# Antibody contacts on a Xenorhabdus Fic protein

The target was the cell division protein Fic from Xenorhabdus, possibly a single domain of it. Its site comprised two helical stretches and their adjoining loops, and the binder was an antibody Fv. All structures and binding changes described here were computed, not measured.

Target sequence: MSVEMSVQMSEENSQPLNATSQKILSLIANQPSITISQLADDLSVNPRTIERNIKVLQENGLLIQVGAKKGGYWRIR

Starting antibody: VH: QVQLVQSGAEVKKPGASVKVSCKAFGYTFTDGNMHWVRQAPGQGLEWVGWIRPDSGKTRYAQKFQGRVTMTRDTSISTAYMELSRLRSDDTAVYYCARAPDPDNPGTYSWGQGTMVTVSS VL: DIQMTQSPSSVSASVGDRVTIACQASQYIDNFLNWYQQRPGKAPQLLIYAASKLHSGVPSRFSGSGSGTDFTLTINSLQPEDFATYYCQQDLIVPWTFGGGTKLEIK

Predicted complex (target, then binder):
Amino acid sequence: MSVEMSVQMSEENSQPLNATSQKILSLIANQPSITISQLADDLSVNPRTIERNIKVLQENGLLIQVGAKKGGYWRIR
Amino acid sequence: QVQLVQSGAEVKKPGASVKVSCKAFGYTFTDGNMHWVRQAPGQGLEWVGWIRPDSGKTRYAQKFQGRVTMTRDTSISTAYMELSRLRSDDTAVYYCARAPDPDNPGTYSWGQGTMVTVSS
Amino acid sequence: DIQMTQSPSSVSASVGDRVTIACQASQYIDNFLNWYQQRPGKAPQLLIYAASKLHSGVPSRFSGSGSGTDFTLTINSLQPEDFATYYCQQDLIVPWTFGGGTKLEIK
């Protein structure tokens, strides 16, 4: 019996959301119309970090922008 | 080895200003926000604000609006917090800090603290 | 702003005891809750992040649990160095907010 007990995940096999993506989804669930600038300010991270994580969330089918960039909202799938 | 090293203790009279420095080591200074937190003697912890080092953007707790200014010098990886019109209830230890990041746990750090004493 | 309510404000205990400390958030914070230990004259030291994950070098007698709004720090088999003040903190959003602290004293 192997004494190696850890489940290892490679970068290309990772499925769990990182902490920033989890925070983004939490804030969006509370305020669907929240902007990238507001997310960056509230989460105290750079706006480009928010943009990168949102892009990944959208590419993975977890988040949709509904409507225009101004006046629209996010929908969590 | 992320490390935050702060300037030394300060004694000030009411009405003066104080500027505390926080020099960062062991990471790219512009990679995350720098927070400031204070603790009055025998009291709990109170968030003062943050600065985003790459842009200089700031956000302050409401009670400090108009009295606190946070700046940085990216060429020496140093953040600053200046508090003006000091009064005795500003006596506290002031800390600079980075949040823990569950995806990058080594980015967590608090400075050693800077005691600011305001007395006549 | 998210208010953090911590209880008890102090506890008296002996070496070897088990102690629990509670922290409640005024609104849902998922698992974005940190626990700090502060010894007199020192900066706060991170014990637990993400509600339950031990920071590097923290002894396994410390554990955290909870999610949403109700959180617990547990210290099993207290050691002399554990007599300190403990704070919870939410870091979901700014302003960061902290519990009022729990002073753990030797009996």

Numbering is sequential along each chain. Initially, the heavy chain covered target Ala40 to Pro47 and reached Asn18 and Ala19, while the light chain met Ala19, Gln22, Lys23, Leu27 and Asp42. Each mutant was made from, and compared with, the best design so far, called the parent sequence.

## The loops around target Ala19 and Ser44

The first edit was heavy-chain glycine 32 to serine, at a CDR-H1 position with no lasting target contact. The mutant was predicted to bind better and became the parent sequence. Serine made no lasting contact either, so contacts did not explain the gain.

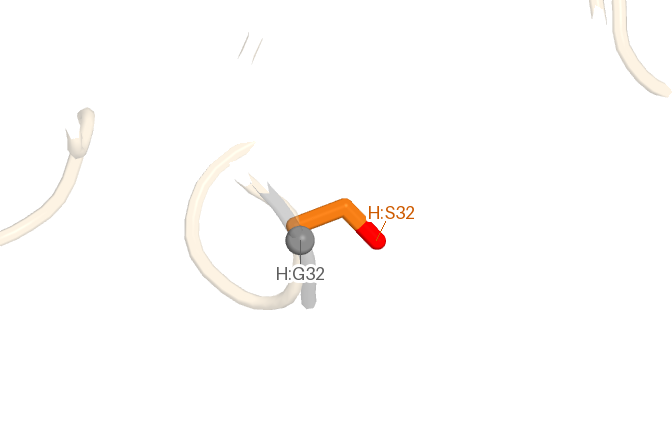
Heavy-chain glycine 32 to serine, with old in gray and new in orange; target residues, blue in close-ups, were too distant to draw. In every panel, a dashed line is a polar contact in that particular model; the text goes by what most predictions agree on, which may be fewer bonds.

Heavy-chain aspartate 103 to serine changed a CDR-H3 residue that hydrogen-bonded to target Asn18. It came out far behind in the prediction. No reliable pose emerged, though serine may have lacked the reach or charge needed here.

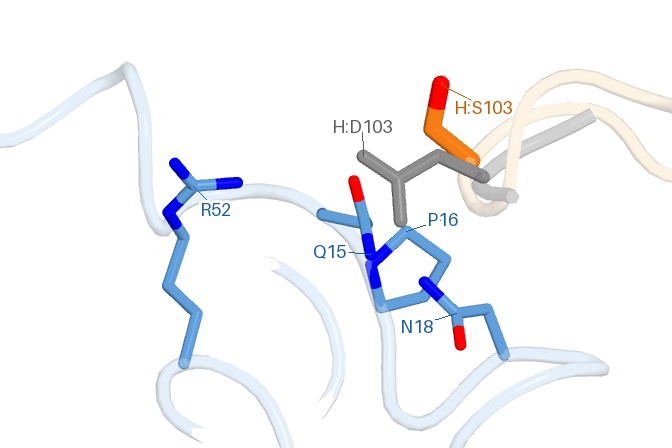
Heavy-chain aspartate 103 to serine, near target Gln15, Pro16 and Asn18.

Three light-chain edits came together: phenylalanine 32 to tyrosine, aspartate 91 to leucine and leucine 92 to proline. Phe32 had rested against target Ala19, Gln22 and Lys23, Leu92 against Lys23 and Leu27, and the Asp91 backbone had hydrogen-bonded to Lys23. The combination was computed to be strongly unfavorable. Its pose was uncertain, and no single edit could be blamed.

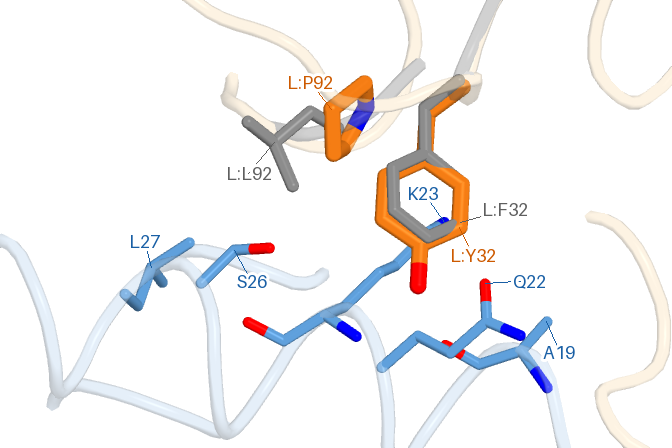
Light-chain phenylalanine 32 to tyrosine and leucine 92 to proline, overlaid on the earlier pose beside target Gln22, Lys23 and Leu27.

Heavy-chain alanine 99 to glutamine lengthened a CDR-H3 side chain that only grazed target Ser44. This mutant was predicted to bind far better and was carried forward. Glutamine lay against Ser44 and hydrogen-bonded to it, suggesting that its amide bridged a gap alanine could not.

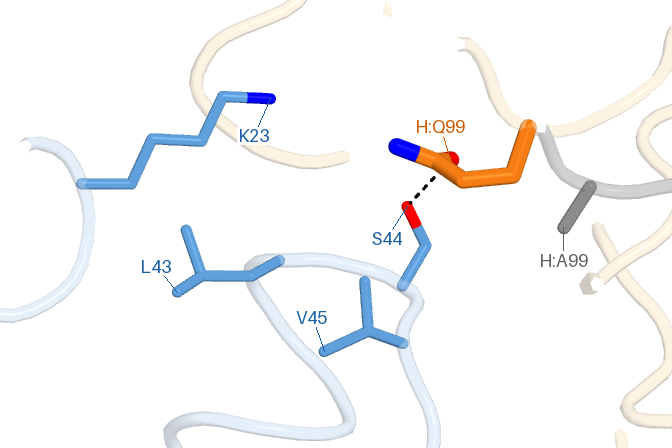
Heavy-chain alanine 99 to glutamine, beside target Leu43, Ser44 and Val45.

Light-chain aspartate 30 to asparagine was paired with proline 95 to arginine. Asp30, in CDR-L1, had brushed target Gln22 and Ser26, while Pro95, in CDR-L3, had no persistent contact. The pair came out ahead in the prediction and was kept. Neither new residue made firm contact, but the pose shifted: light-chain Tyr28 met target Ser26, and heavy-chain hydrogen bonds rearranged around Ser44. The benefit may have been indirect.

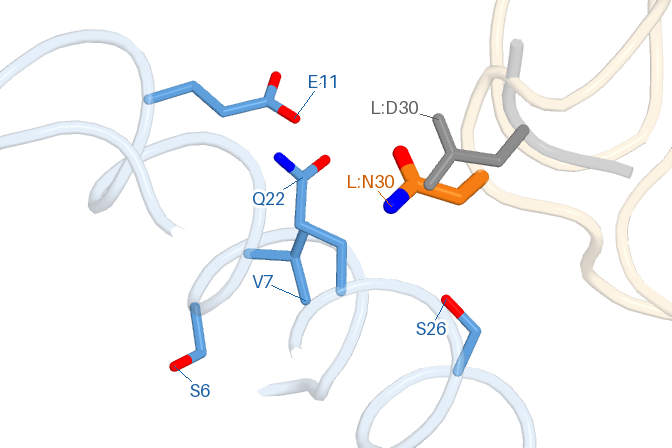
Light-chain aspartate 30 to asparagine, near target Val7, Gln22 and Ser26.

Heavy-chain aspartate 103 to tyrosine replaced a residue that now touched target Asn18 and hydrogen-bonded to the Ala19 backbone. The edit was computed to be unfavorable. Tyrosine contacted and hydrogen-bonded to Asn18 but lost the Ala19 bond. Taken with the serine mutant, this suggested that a carboxylate suited the start of this target helix.

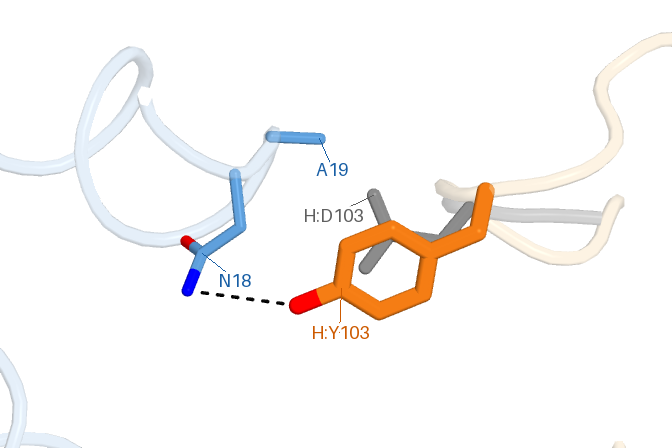
Heavy-chain aspartate 103 to tyrosine, beside target Asn18 and Ala19.

## The light chain along the target Lys23 helix

Light-chain phenylalanine 32 to aspartate exchanged a CDR-L1 ring lying against target Gln22 and Lys23 for an acid. The mutant was predicted to bind far worse. Aspartate formed a salt bridge with Lys23 but lost Gln22, so charge pairing apparently could not replace the ring's broad surface.

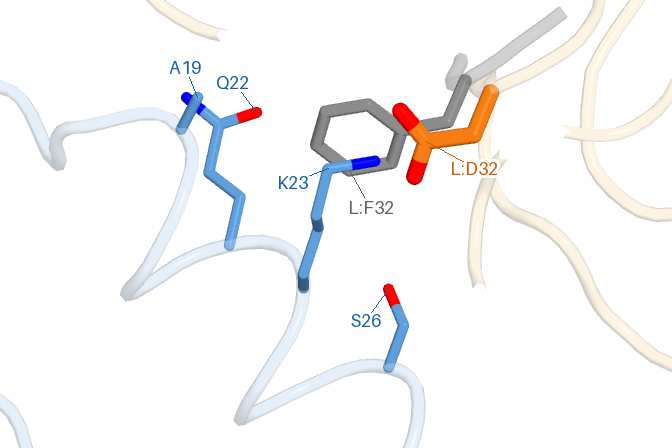
Light-chain phenylalanine 32 to aspartate, facing target Gln22 and Lys23.

Heavy-chain arginine 52 to asparagine accompanied light-chain isoleucine 93 to leucine and valine 94 to isoleucine. Arg52 had hydrogen-bonded to target Ser44, and Ile93 had touched Leu27 and Asp42. Val94 had contacted Leu43 and Ser44, its backbone bonded to that of Asp42. The trio came out far behind in the prediction. Asn52 lost steady contact and Leu93 lost Leu27, while Ile94 kept the backbone bond. Either loss might have contributed.

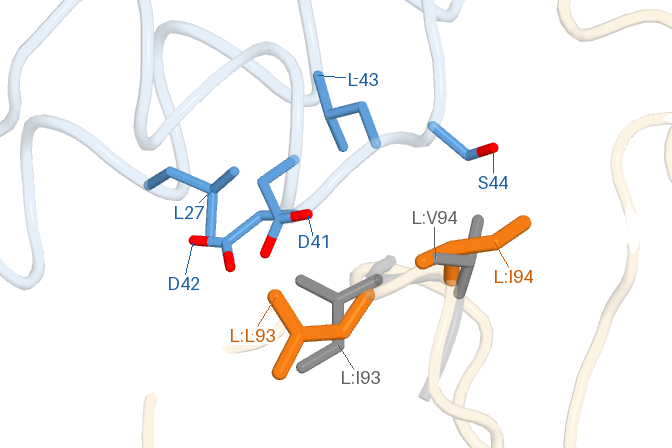
Light-chain isoleucine 93 to leucine and valine 94 to isoleucine, near target Leu27, Asp42 and Ser44.

Light-chain leucine 92 to phenylalanine enlarged a CDR-L3 residue nestled against target Lys23, Ser26 and Leu27. It was computed to be highly unfavorable. Phenylalanine retained those neighbors and added a backbone hydrogen bond to Lys23, so the contacts left the result unexplained.

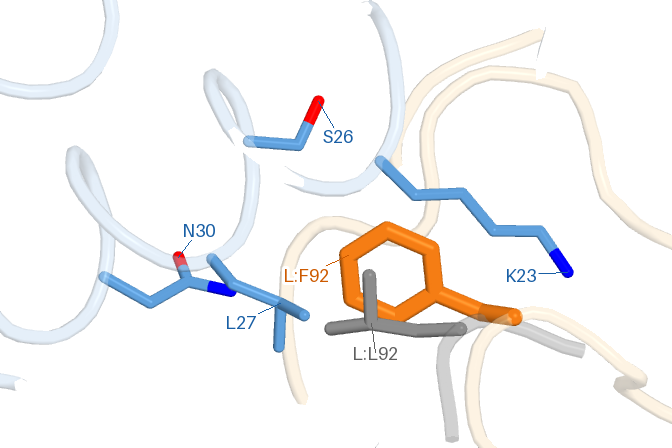
Light-chain leucine 92 to phenylalanine, against target Lys23, Ser26 and Leu27.

The next mutant combined light-chain tyrosine 28 to asparagine with leucine 92 to tyrosine. Tyr28 had touched target Val3, Glu4 and Ser26 and hydrogen-bonded through its backbone to target Asn30; Leu92 had covered Lys23, Ser26 and Leu27. It was predicted to bind much worse. No dependable pose was available to show why.

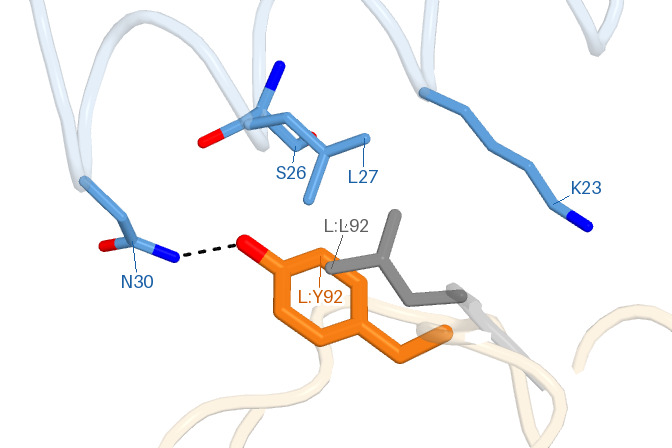
Light-chain leucine 92 to tyrosine, near target Lys23, Ser26 and Leu27.

Light-chain isoleucine 93 to tyrosine put a ring where isoleucine had met target Leu27 and Asp42. In the prediction, it came out far behind. Tyrosine kept Leu27 and hydrogen-bonded to target Asn30 but left Asp42. Light-chain Leu92 lost Lys23 and heavy-chain contacts around Ser44 changed, suggesting that the bulk disturbed the wider fit.

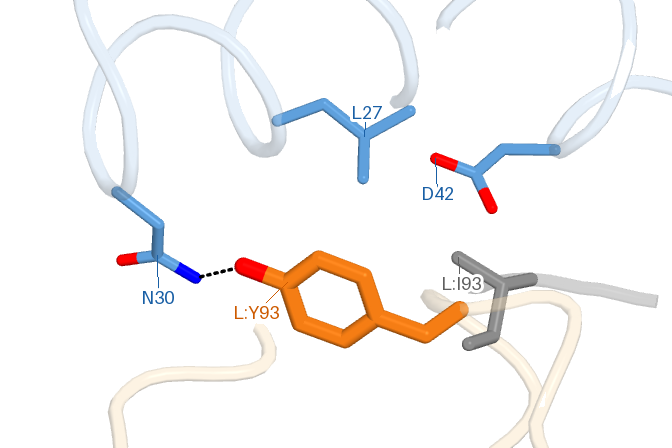
Light-chain isoleucine 93 to tyrosine, among target Leu27, Asn30 and Asp42.

Light-chain phenylalanine 32 to threonine and leucine 92 to methionine altered two side chains resting on target Lys23. Together they were computed to be very unfavorable. Threonine scarcely reached Lys23, and methionine gained a backbone bond to it but lost Leu27. Reduced packing along the helix was a plausible cause.

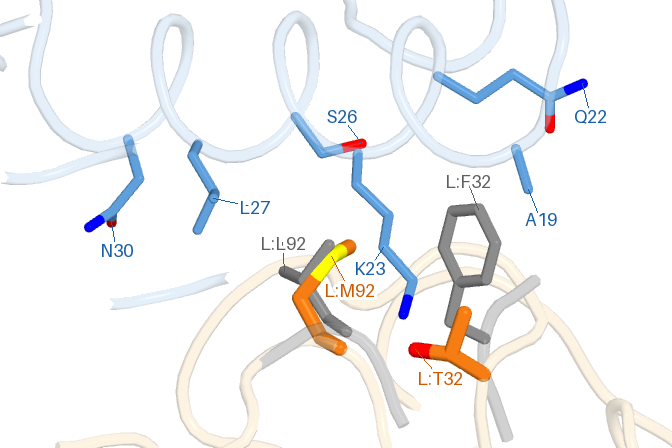
Light-chain phenylalanine 32 to threonine and leucine 92 to methionine, around target Gln22, Lys23 and Leu27.

Heavy-chain arginine 59 to isoleucine came with light-chain tyrosine 28 to aspartate. Arg59 had skimmed target Asp41, whereas Tyr28 had engaged target Val3, Glu4, Ser26 and Asn30. The mutant was predicted to bind far worse. Ile59 still skimmed Asp41, but Asp28 held no stable contact, and heavy-chain Asn33 lost its Ser44 bond. Losing the tyrosine probably mattered, although that edit was never isolated.

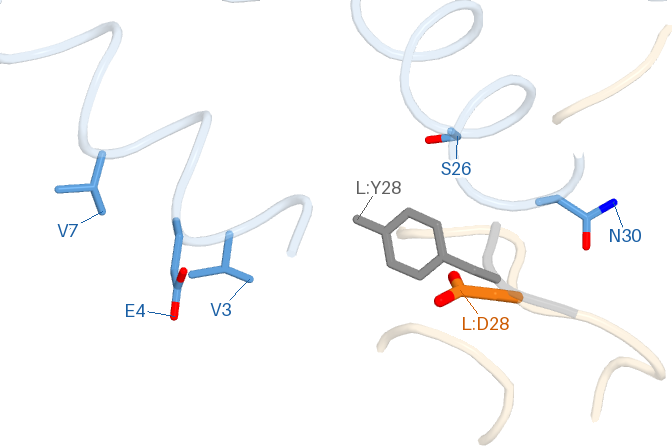
Light-chain tyrosine 28 to aspartate, near target Val3, Glu4, Ser26 and Asn30.

Light-chain leucine 92 to phenylalanine returned alongside valine 94 to leucine, changing residues that touched the target Lys23 helix and Asp42 to Ser44, respectively. This pair came out far behind in the prediction. The pose was unresolved, and since Phe92 alone had fared poorly, the effect of Leu94 remained unknown.

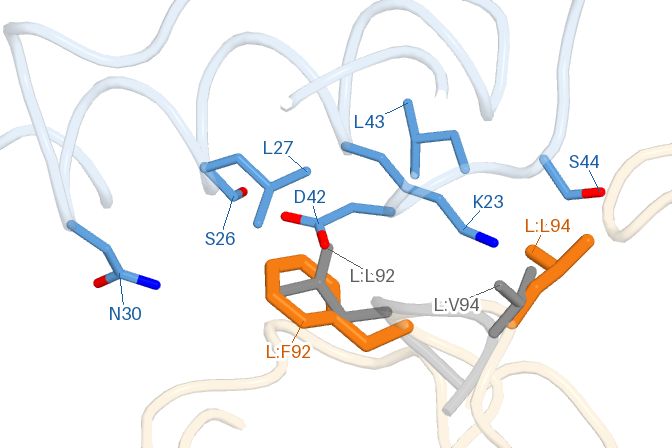
Light-chain leucine 92 to phenylalanine and valine 94 to leucine, near target Lys23, Leu27 and Asp42.

Another mutant joined light-chain tyrosine 28 to leucine, phenylalanine 32 to leucine and leucine 92 to aspartate. The original residues had lined the target helix from Gln22 to Asn30. The set was computed to be strongly unfavorable. It gave no trustworthy pose, perhaps because it removed two rings and placed a charge at a largely nonpolar contact.

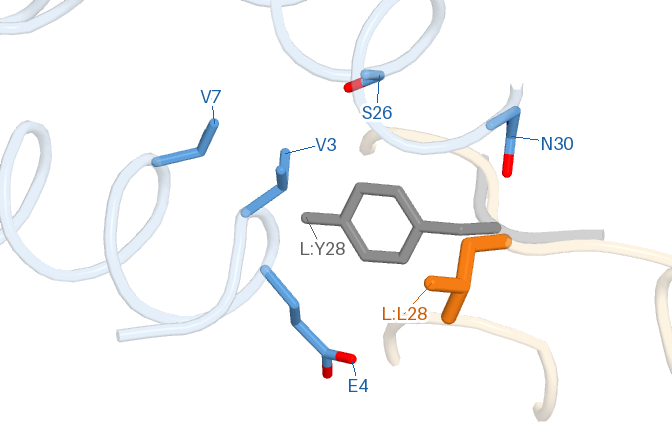
Light-chain tyrosine 28 to leucine, overlaid on the earlier pose near target Glu4, Ser26 and Asn30.

## CDR-L3 at target Asp42

Heavy-chain proline 100 to glycine was combined with light-chain isoleucine 93 to threonine and valine 94 to threonine. Pro100 had no lasting contact, Ile93 had touched target Leu27 and Asp42, and Val94 had met Leu43, Ser44 and the Asp42 backbone. The mutant was predicted to bind better and became the parent sequence. Gly100 made no steady contact, and Thr93 only brushed its neighbors. Thr94 kept valine's contacts and added a side-chain hydrogen bond to the Asp42 backbone. A hydroxyl on a valine-sized residue may have helped, but the edits were not separated.

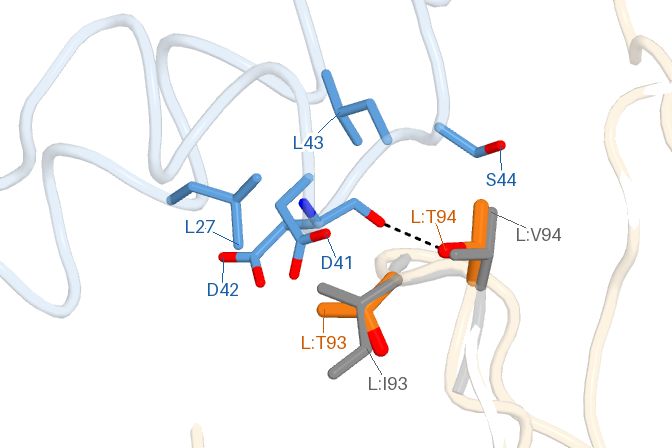
Light-chain isoleucine 93 and valine 94, each to threonine, beside target Leu27, Asp42 and Leu43.

Light-chain threonine 94 to arginine replaced the side chain bonded to the target Asp42 backbone. It came out behind in the prediction. Arginine preserved the bond between backbones but lost the hydroxyl's bond and brought positive charge near target Lys23, which probably repelled it.

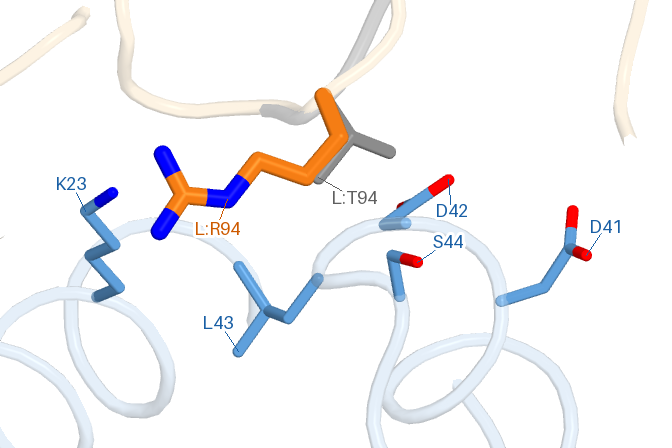
Light-chain threonine 94 to arginine, near target Lys23, Asp42 and Ser44.

## The interface as a whole

The best design carried heavy-chain Ser32, Gln99 and Gly100 with light-chain Asn30, Thr93, Thr94 and Arg95. It was predicted to bind far better than the starting antibody, with a confidently modelled interface.

Final antibody: VH: QVQLVQSGAEVKKPGASVKVSCKAFGYTFTDSNMHWVRQAPGQGLEWVGWIRPDSGKTRYAQKFQGRVTMTRDTSISTAYMELSRLRSDDTAVYYCARQGDPDNPGTYSWGQGTMVTVSS VL: DIQMTQSPSSVSASVGDRVTIACQASQYINNFLNWYQQRPGKAPQLLIYAASKLHSGVPSRFSGSGSGTDFTLTINSLQPEDFATYYCQQDLTTRWTFGGGTKLEIK

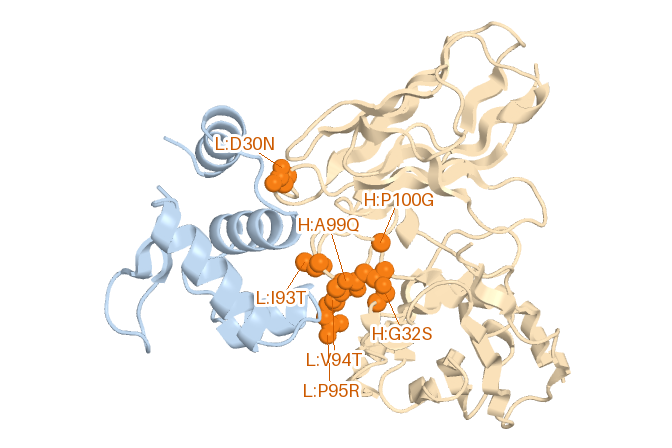
The final complex, with the target pale blue, the binder pale orange and side chains differing from the start as orange spheres.

Along the target's Lys23 helix, the predictions favored light-chain packing: phenylalanine at 32, leucine at 92 and, less certainly, tyrosine at 28. Beside target Ala19, they preferred heavy-chain Asp103 to serine or tyrosine.

Around target Ser44, the favored design retained heavy-chain Asn33, Trp50 and Arg52, with Arg59 pairing with target Asp41. A longer polar residue, glutamine, at heavy-chain 99 gave the only large predicted gain from one mutant, although its Ser44 bond was not among the final contacts. Light-chain 94 appeared to suit a compact, neutral residue able to hydrogen-bond to the target Asp42 backbone.

The predictions argued against rings at light-chain 92 or 93, small polar residues at light-chain 32 and positive charge at light-chain 94. They favored preserving the fit along the helix over trading it for a new hydrogen bond or salt bridge.